Editing a minibinder against LolB

Target, the outer-membrane lipoprotein LolB: MTQLPRIGAGVALAGALLLAGCAQPALRPTDAAAQFYRGRLALQVEGQQSQSFSASFELQGNAREGELSLSAPIGGTVAQLAWNDKSATLRQGGQTREFHSLDELAAQATGTPLPIAALFDWLRGVNTPAPGWEVDLSQLAEGRLRARRSDPPPAADLRVALER

Starting binder, 79 residues: MSAEELLEEFESLYDEIMEMAAAGVENEEELRKVEEAFERLVEVYDEIEERGMSYPPLIIFMQKENAKDILEELRRRLQ

Structure prediction before any mutation:
Amino acid sequence: MTQLPRIGAGVALAGALLLAGCAQPALRPTDAAAQFYRGRLALQVEGQQSQSFSASFELQGNAREGELSLSAPIGGTVAQLAWNDKSATLRQGGQTREFHSLDELAAQATGTPLPIAALFDWLRGVNTPAPGWEVDLSQLAEGRLRARRSDPPPAADLRVALER
Amino acid sequence: MSAEELLEEFESLYDEIMEMAAAGVENEEELRKVEEAFERLVEVYDEIEERGMSYPPLIIFMQKENAKDILEELRRRLQ
């Protein structure tokens, strides 16, 4: 099947075989399929209004290994969270900070125990408990999610709007 | 300046920038006020980082980046 120019039977058959057999890399077998979400998020931690931000985001992987990239409205990624079974890192402003876990990273980076691991479940429609957090999945079909933390203080509000 | 005072100043400057942008910036004098507030915001942010203060580093970093983007948009609109 060295000749590829003809659109007829030869090219279609050879192309199908090549794609099916040799060049099929796209799907990783996943322990909880590697998930990919993009959209916008807003985080508000109760106190003054100045304790909030919004960003475009890309979230990929799962609770055990993954990456969250945050972008300001202009320009590319400005902050990146990455984690695996051994550690988690925050990269921002040309600096890297290392943490023992995703939970430690999220809590220290935001001042609230933001449950990024549970967020993977929430985004796929599963109401996994996260201590102190209540999630509203009623708008998820429209690509919207809201989670609130009320206890213990400080209260926090997370909103997610998925891009299509 | 104490750690708490630096963080309070950062938040005050951030709020000021957001309020000026929301009210509208229609001329160079108003733009200069935003630029001055932003320059001070960056100075305060850099000192917070230099001291290695305990704070939620992602939130104030994202606020500084958001303020930068707002200023760049205001500059573009007045060109």

The site on LolB spans a strand around F53, neighbouring strands bearing L70, V78, Q92 and R97, loops at Q49 and I74, and a helical stretch at A109 and T110. The binder meets it mainly with helix 3. Every structure and outcome here is computed, with nothing measured in an experiment. Each step edits the working design, meaning the best so far, and is judged against it.

Step 1. Q: Binder D15, in helix 1, makes no lasting target contact. L58, in helix 3, packs against target L70 and A109 and shares a backbone hydrogen bond with A109. How would you characterise the impact of D15→P + L58→W on the bound state?

A: It is predicted to be greatly destabilised, with no reliable pose. Proline may disrupt helix 1 and tryptophan may overfill leucine's space, but the effects cannot be separated.

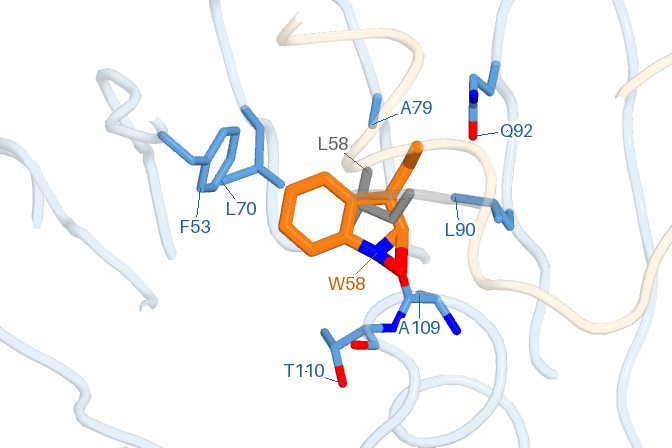
L58→W near target L70, A109 and T110, with the old side chain gray, the new one orange and target residues blue. Dashes in these pictures mark polar contacts in a single prediction; the text follows the consensus of the predictions, so the two can differ.

Step 2. Q: Binder E49, in helix 2, forms a salt bridge with target R97, and Q63, in helix 3, hydrogen-bonds to the backbone of target S52. Predict the outcome of E49→D + Q63→R on complex formation.

A: Complex formation is predicted to be disfavoured, and the placement becomes uncertain. The shorter aspartate may not reach R97, or arginine may fit poorly against the strand.

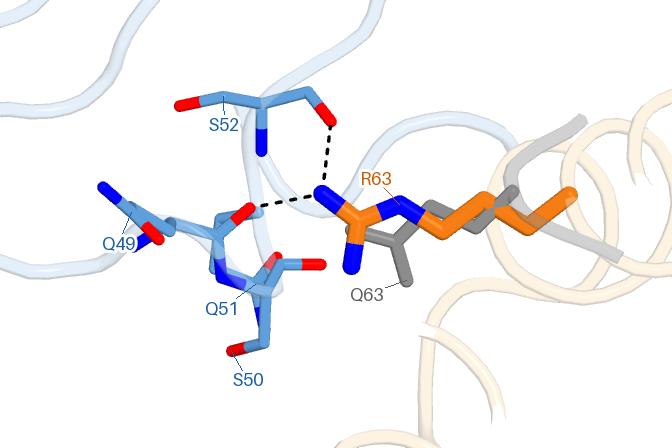
Q63→R beside target Q49, S50, Q51 and S52.

Step 3. Q: Binder N66, in helix 3, only grazes target F53, S54, A72 and P73. Does N66→K make the binder bind better?

A: No, predicted binding stays about the same, so the working design stands. Lysine finds no steady partner, and probably little is lost because the original contacts are so light.

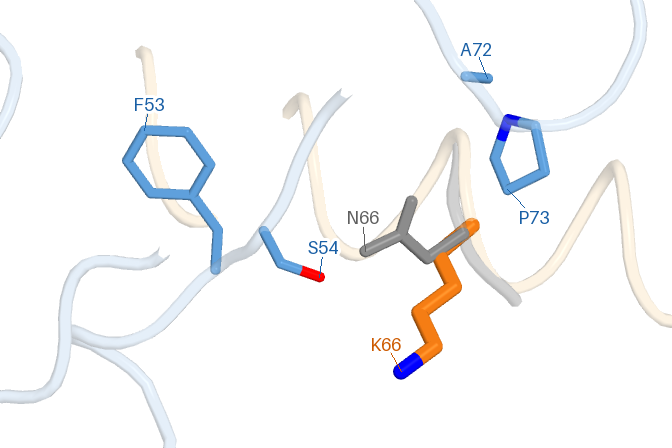
N66→K near target F53, S54, A72 and P73.

Step 4. Q: Binder E65, in helix 3, rests against target V78. Would you keep the E65→P variant or drop it?

A: Drop it; predicted binding suffers badly, and no dependable pose emerges. Proline lacks the amide hydrogen that a helix needs, so it probably distorts the main binding helix.

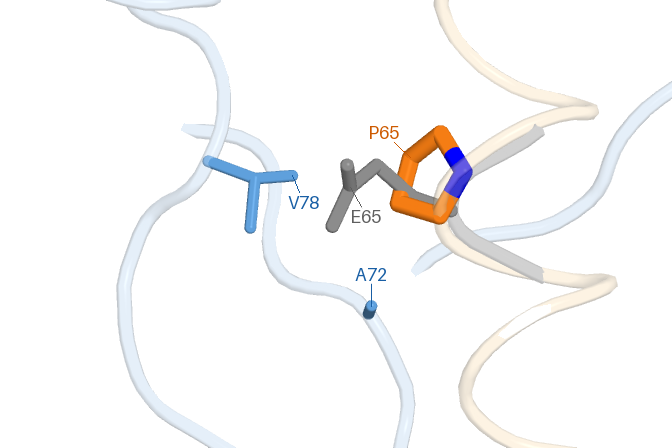
E65→P overlaid on the working design's pose, near target A72 and V78.

Step 5. Q: Binder E72, further along helix 3, has no consistent contact with the target. Is E72→D affinity-enhancing, affinity-reducing or affinity-neutral?

A: Affinity-neutral in the prediction, and not carried forward. Aspartate also stays unengaged, and shortening a free side chain while keeping its charge presumably changes little.

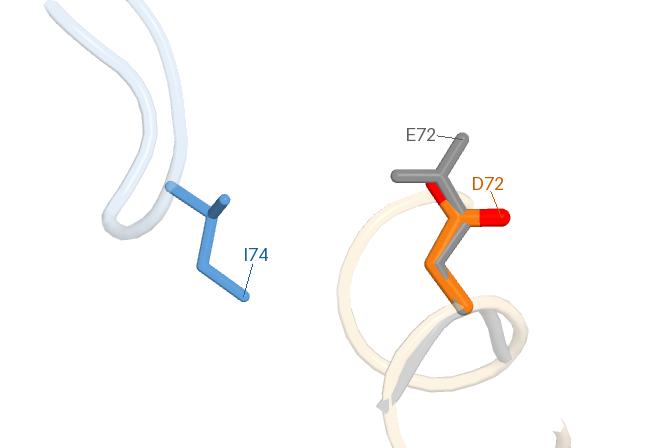
E72→D near target I74.

Step 6. Q: Binder Q63 hydrogen-bonds to the target S52 backbone, and E65 touches target V78. What does Q63→E + E65→P do to the bound state?

A: The modelled bound state is strongly destabilised and has no trustworthy pose. E65→P does similar damage alone, so this step says little about glutamate at position 63.

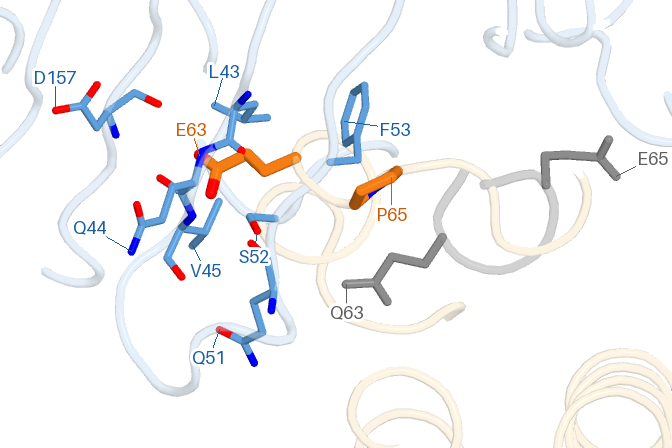
Q63→E + E65→P overlaid on the working design's pose, near target V45, Q51, S52 and F53.

Step 7. Q: Binder N66 lightly brushes the target around F53 and P73. D69, in helix 3, packs against target I74 and hydrogen-bonds to its backbone. Predict the effect of N66→Q + D69→M on complex formation.

A: It is predicted to be disfavoured, with no well-defined pose. Methionine cannot replace aspartate's hydrogen bond, and both new side chains are longer, so either edit may be responsible.

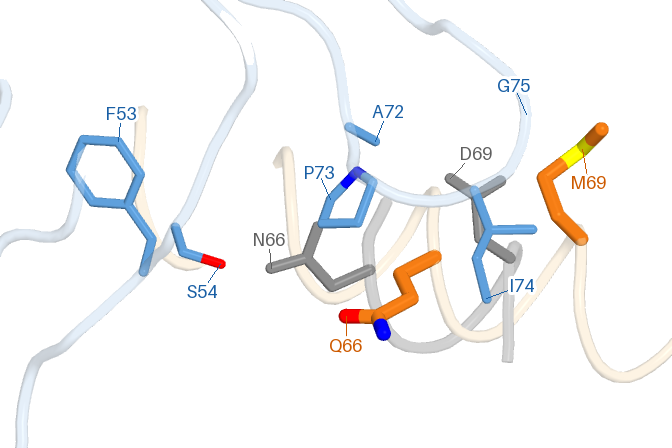
N66→Q + D69→M near target F53, S54, P73 and I74.

Step 8. Q: Binder E11, in helix 1, lies against target S50. Does E11→Q improve binding?

A: Yes, predicted binding goes up, and this variant becomes the working design. Q11 packs against target Q49 and Q51 and hydrogen-bonds to Q51. A neutral amide can both donate and accept hydrogen bonds, which probably suits this glutamine-rich patch better than a charge does.

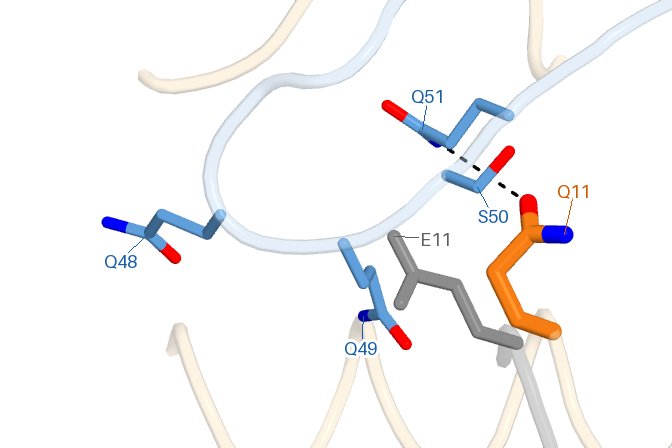
E11→Q beside target Q48, Q49, S50 and Q51.

Step 9. Q: Binder L58 sits against target L70 and A109, bonding to the A109 backbone. D69 now touches target P73 as well as I74 and keeps its hydrogen bond. Would you keep or drop L58→Y + D69→S?

A: Drop it; predicted binding falls sharply and the pose is unreliable. As in step 1, a large aromatic replaces L58, which hints at crowding, though this pair alone cannot show which edit is at fault.

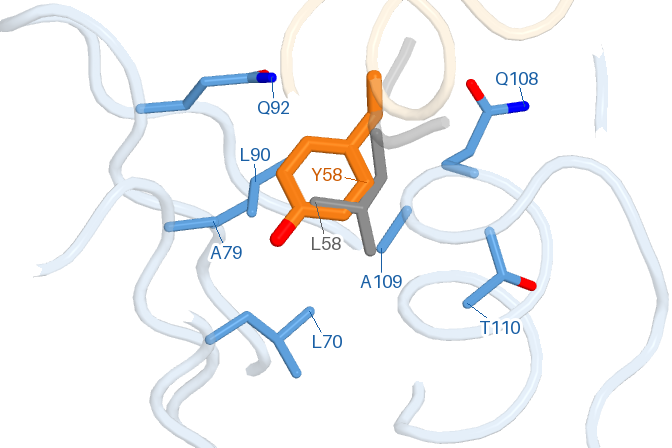
L58→Y near target L70, A79, L90 and A109.

Step 10. Q: Binder F61, in helix 3, packs against target V78, A79, Q92 and G93. Categorise F61→H as affinity-enhancing, affinity-reducing or affinity-neutral.

A: It is predicted to be affinity-reducing and is set aside. H61 hydrogen-bonds to the V78 backbone and still touches Q92, but loses the rest of the packing. In this working design, the new bond apparently does not repay the lost nonpolar contact.

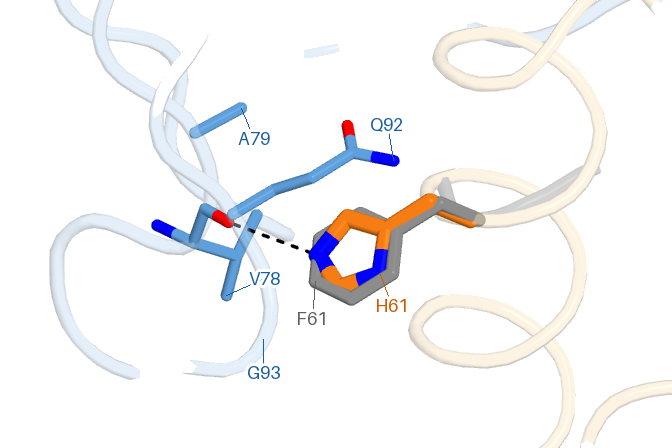
F61→H beside target V78, A79, Q92 and G93.

Step 11. Q: Binder D69 leans on target P73 and I74 and hydrogen-bonds to the I74 backbone. How would you characterise the impact of D69→S alone on the bound state?

A: The computed bound state is stabilised, and S69 joins Q11 in the working design. Serine makes the same contacts, so they do not explain the gain. A small neutral hydroxyl may be easier to bury against this nonpolar loop than a carboxylate. The result also points to L58→Y as the trouble in step 9.

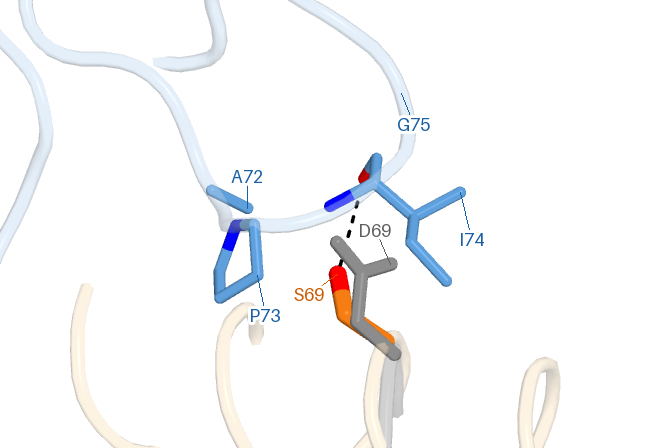
D69→S beside target A72, P73, I74 and G75.

Step 12. Q: Binder E8, in helix 1, just skims target Q48 and Q49, while F61 covers target V78, A79, Q92 and G93. Predict the outcome of E8→A + F61→H on complex formation.

A: Complex formation is predicted to be favoured, and both edits enter the working design. A8 only grazes Q49, and H61 again bonds to the V78 backbone and touches Q92. Binder L7 gains contact with target Q49, and binder P56 with target G111, suggesting a small shift in seating. E8→A is untested alone, and S69 has arrived since step 10, so neither edit can take the credit.

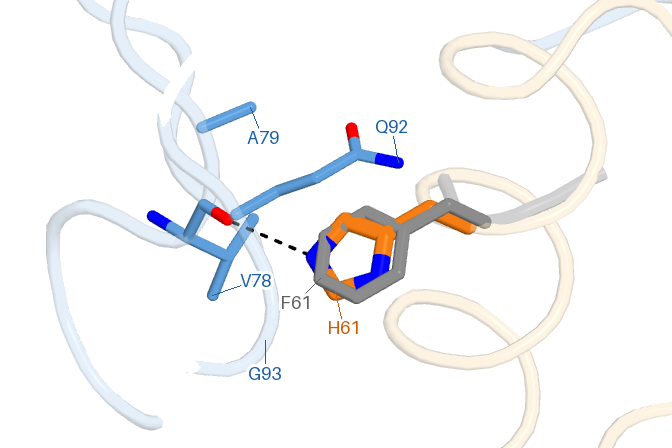
F61→H with target V78, A79, Q92 and G93.

Step 13. Q: Binder E50, in helix 2, has no regular partner on the target. Does E50→R make binding stronger?

A: No, predicted binding is essentially unchanged, and the edit is not retained. R50 is likewise unengaged, which probably explains why reversing the charge matters so little. Binder Q11 loses touch with target Q49, and binder P56 with target G111, at no clear cost.

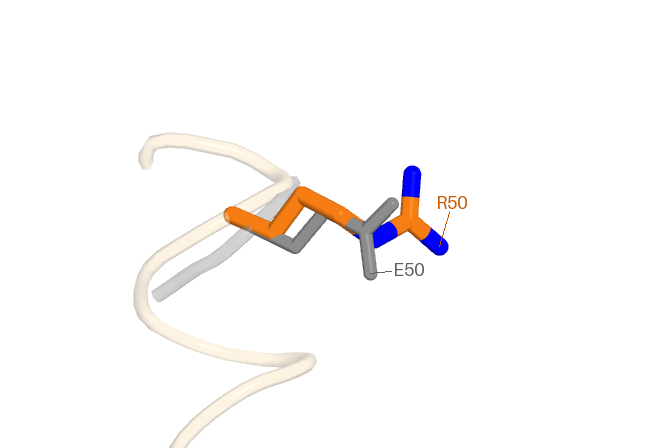
E50→R, with no target residue near enough to draw.

Step 14. Q: Binder P56, in the loop before helix 3, packs against target T110 and G111. Would you keep the P56→V variant or drop it?

A: Drop it; predicted binding suffers. The V56 backbone hydrogen-bonds to target Q92, and binder E49, Y55 and L58 gain contacts with target Q95, R97 and T110, respectively. However, E49 loses its salt bridge to R97, binder Q11 its bond to target Q51, and binder L7 its contact with target Q49. Proline's rigidity probably holds the loop in a shape that seats all the helices together.

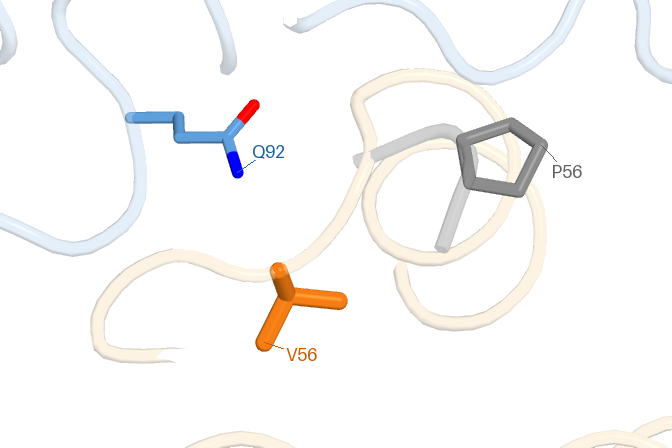
P56→V near target Q92, with the earlier binder overlaid on the new pose.

Step 15. Q: Binder Y14, in helix 1, makes only glancing contact with target S52. Does Y14→H enhance affinity, reduce it or leave it alone?

A: It is predicted to be affinity-neutral, so Y14 stays. H14 has no persistent contact, suggesting a peripheral position. The bond from binder Q11 to target Q51 also disappears, so that bond alone may not explain the gain in step 8.

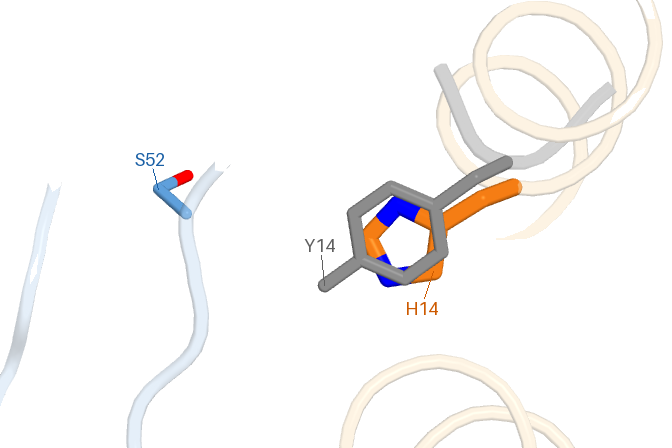
Y14→H near target S52.

Step 16. Q: Binder E49 pairs with target R97 in a salt bridge. How does E49→A affect the bound state?

A: The bound state is predicted to be destabilised, so E49 stays. Alanine makes no steady contact, and binder Q11 loses its bond to target Q51. That bond goes without clear cost in step 15, making the missing salt bridge the likelier cause.

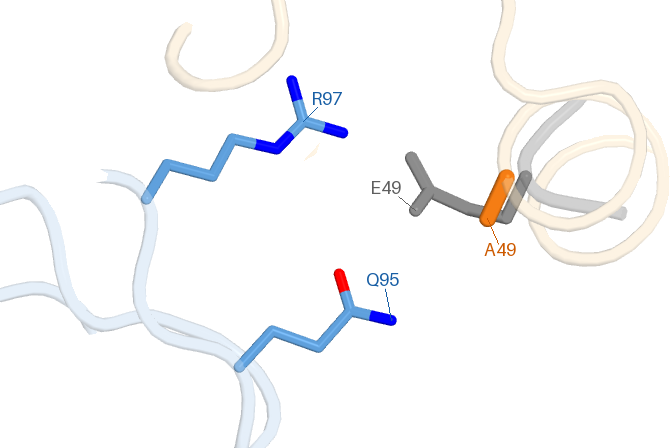
E49→A near target Q95 and R97.

Step 17. Q: Binder L58 nestles against target L70 and A109, with a backbone-to-backbone hydrogen bond to A109. What outcome do you predict for L58→P on complex formation?

A: It is predicted to be heavily disfavoured, and no credible pose remains. Proline cannot donate a backbone hydrogen bond and lacks leucine's reach. Together with the tryptophan and tyrosine variants, this suggests that both backbone and side-chain fit matter here.

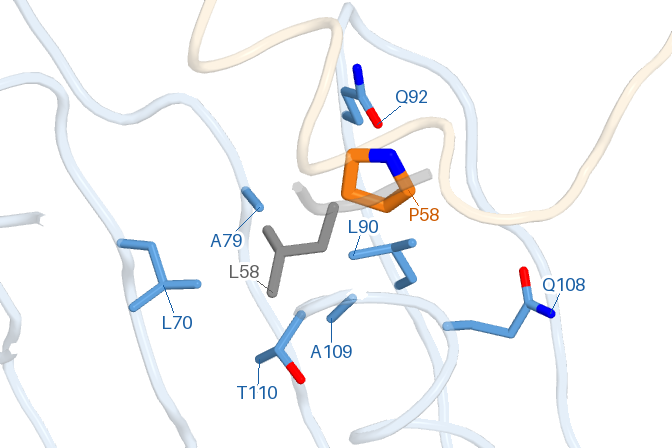
L58→P near target L70, Q108, A109 and T110.

Step 18. Q: Binder Y55, in the loop before helix 3, brushes target Q48. In this working design, binder N66 hydrogen-bonds to the target S54 backbone. Does Y55→R + N66→Q make the binder bind better?

A: No, predicted binding is much weaker, the pose is uncertain, and the pair is dropped. Glutamine may be too long for the S54 bond, or arginine may unsettle the loop. N66→Q also appears in step 7, but is never tested alone.

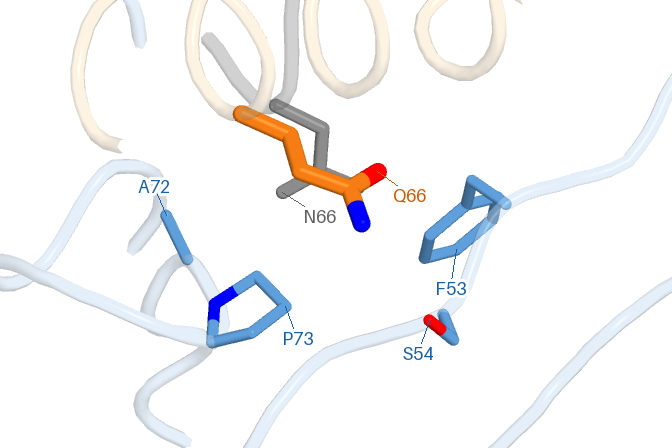
N66→Q near target F53, S54, A72 and P73.

The best design overall is the one from step 12, carrying E8→A + E11→Q + F61→H + D69→S. It has a confidently modelled interface and is predicted to bind far better than the starting binder.

Final binder: MSAEELLAEFQSLYDEIMEMAAAGVENEEELRKVEEAFERLVEVYDEIEERGMSYPPLIIHMQKENAKSILEELRRRLQ

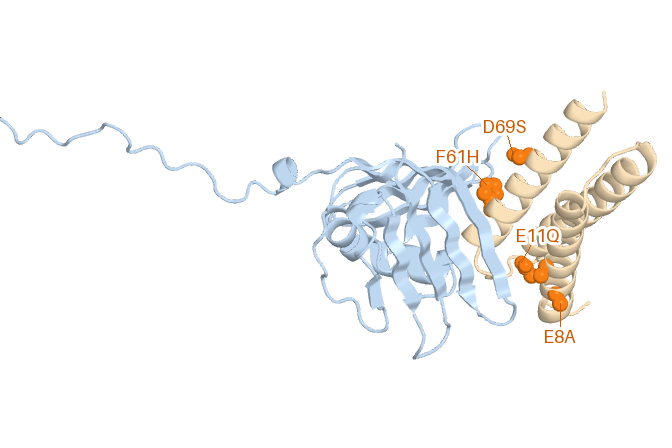
The whole final complex, with the target pale blue, the binder pale orange and side chains that differ from the start as orange spheres.

What does LolB want from a binder? The predictions favour an intact helix 3 with a nonpolar core. Binder L58 meets target L70 and A109, while I59 and M62, neither of them edited, cover target F53 and its neighbours. Just ahead, binder P56 and P57 lie against the target around A109 and T110, and proline is preferred to valine at 56.

Around this core, the predictions favour an acid at binder position 49 that reaches target R97, a neutral amide at 11 by target Q49 and Q51, and a small hydroxyl at 69 against target P73 and I74. Binder Q63 and N66 bond to the target backbone at S52 and S54, though their individual value is unsettled. Histidine at 61 is favoured only in the design that also carries A8 and S69. Binder positions 14, 50 and 72 tolerate the edits tried.

The predictions argue against proline at binder position 58 or 65, against removing the acid at 49 and, less directly, against large aromatics at 58.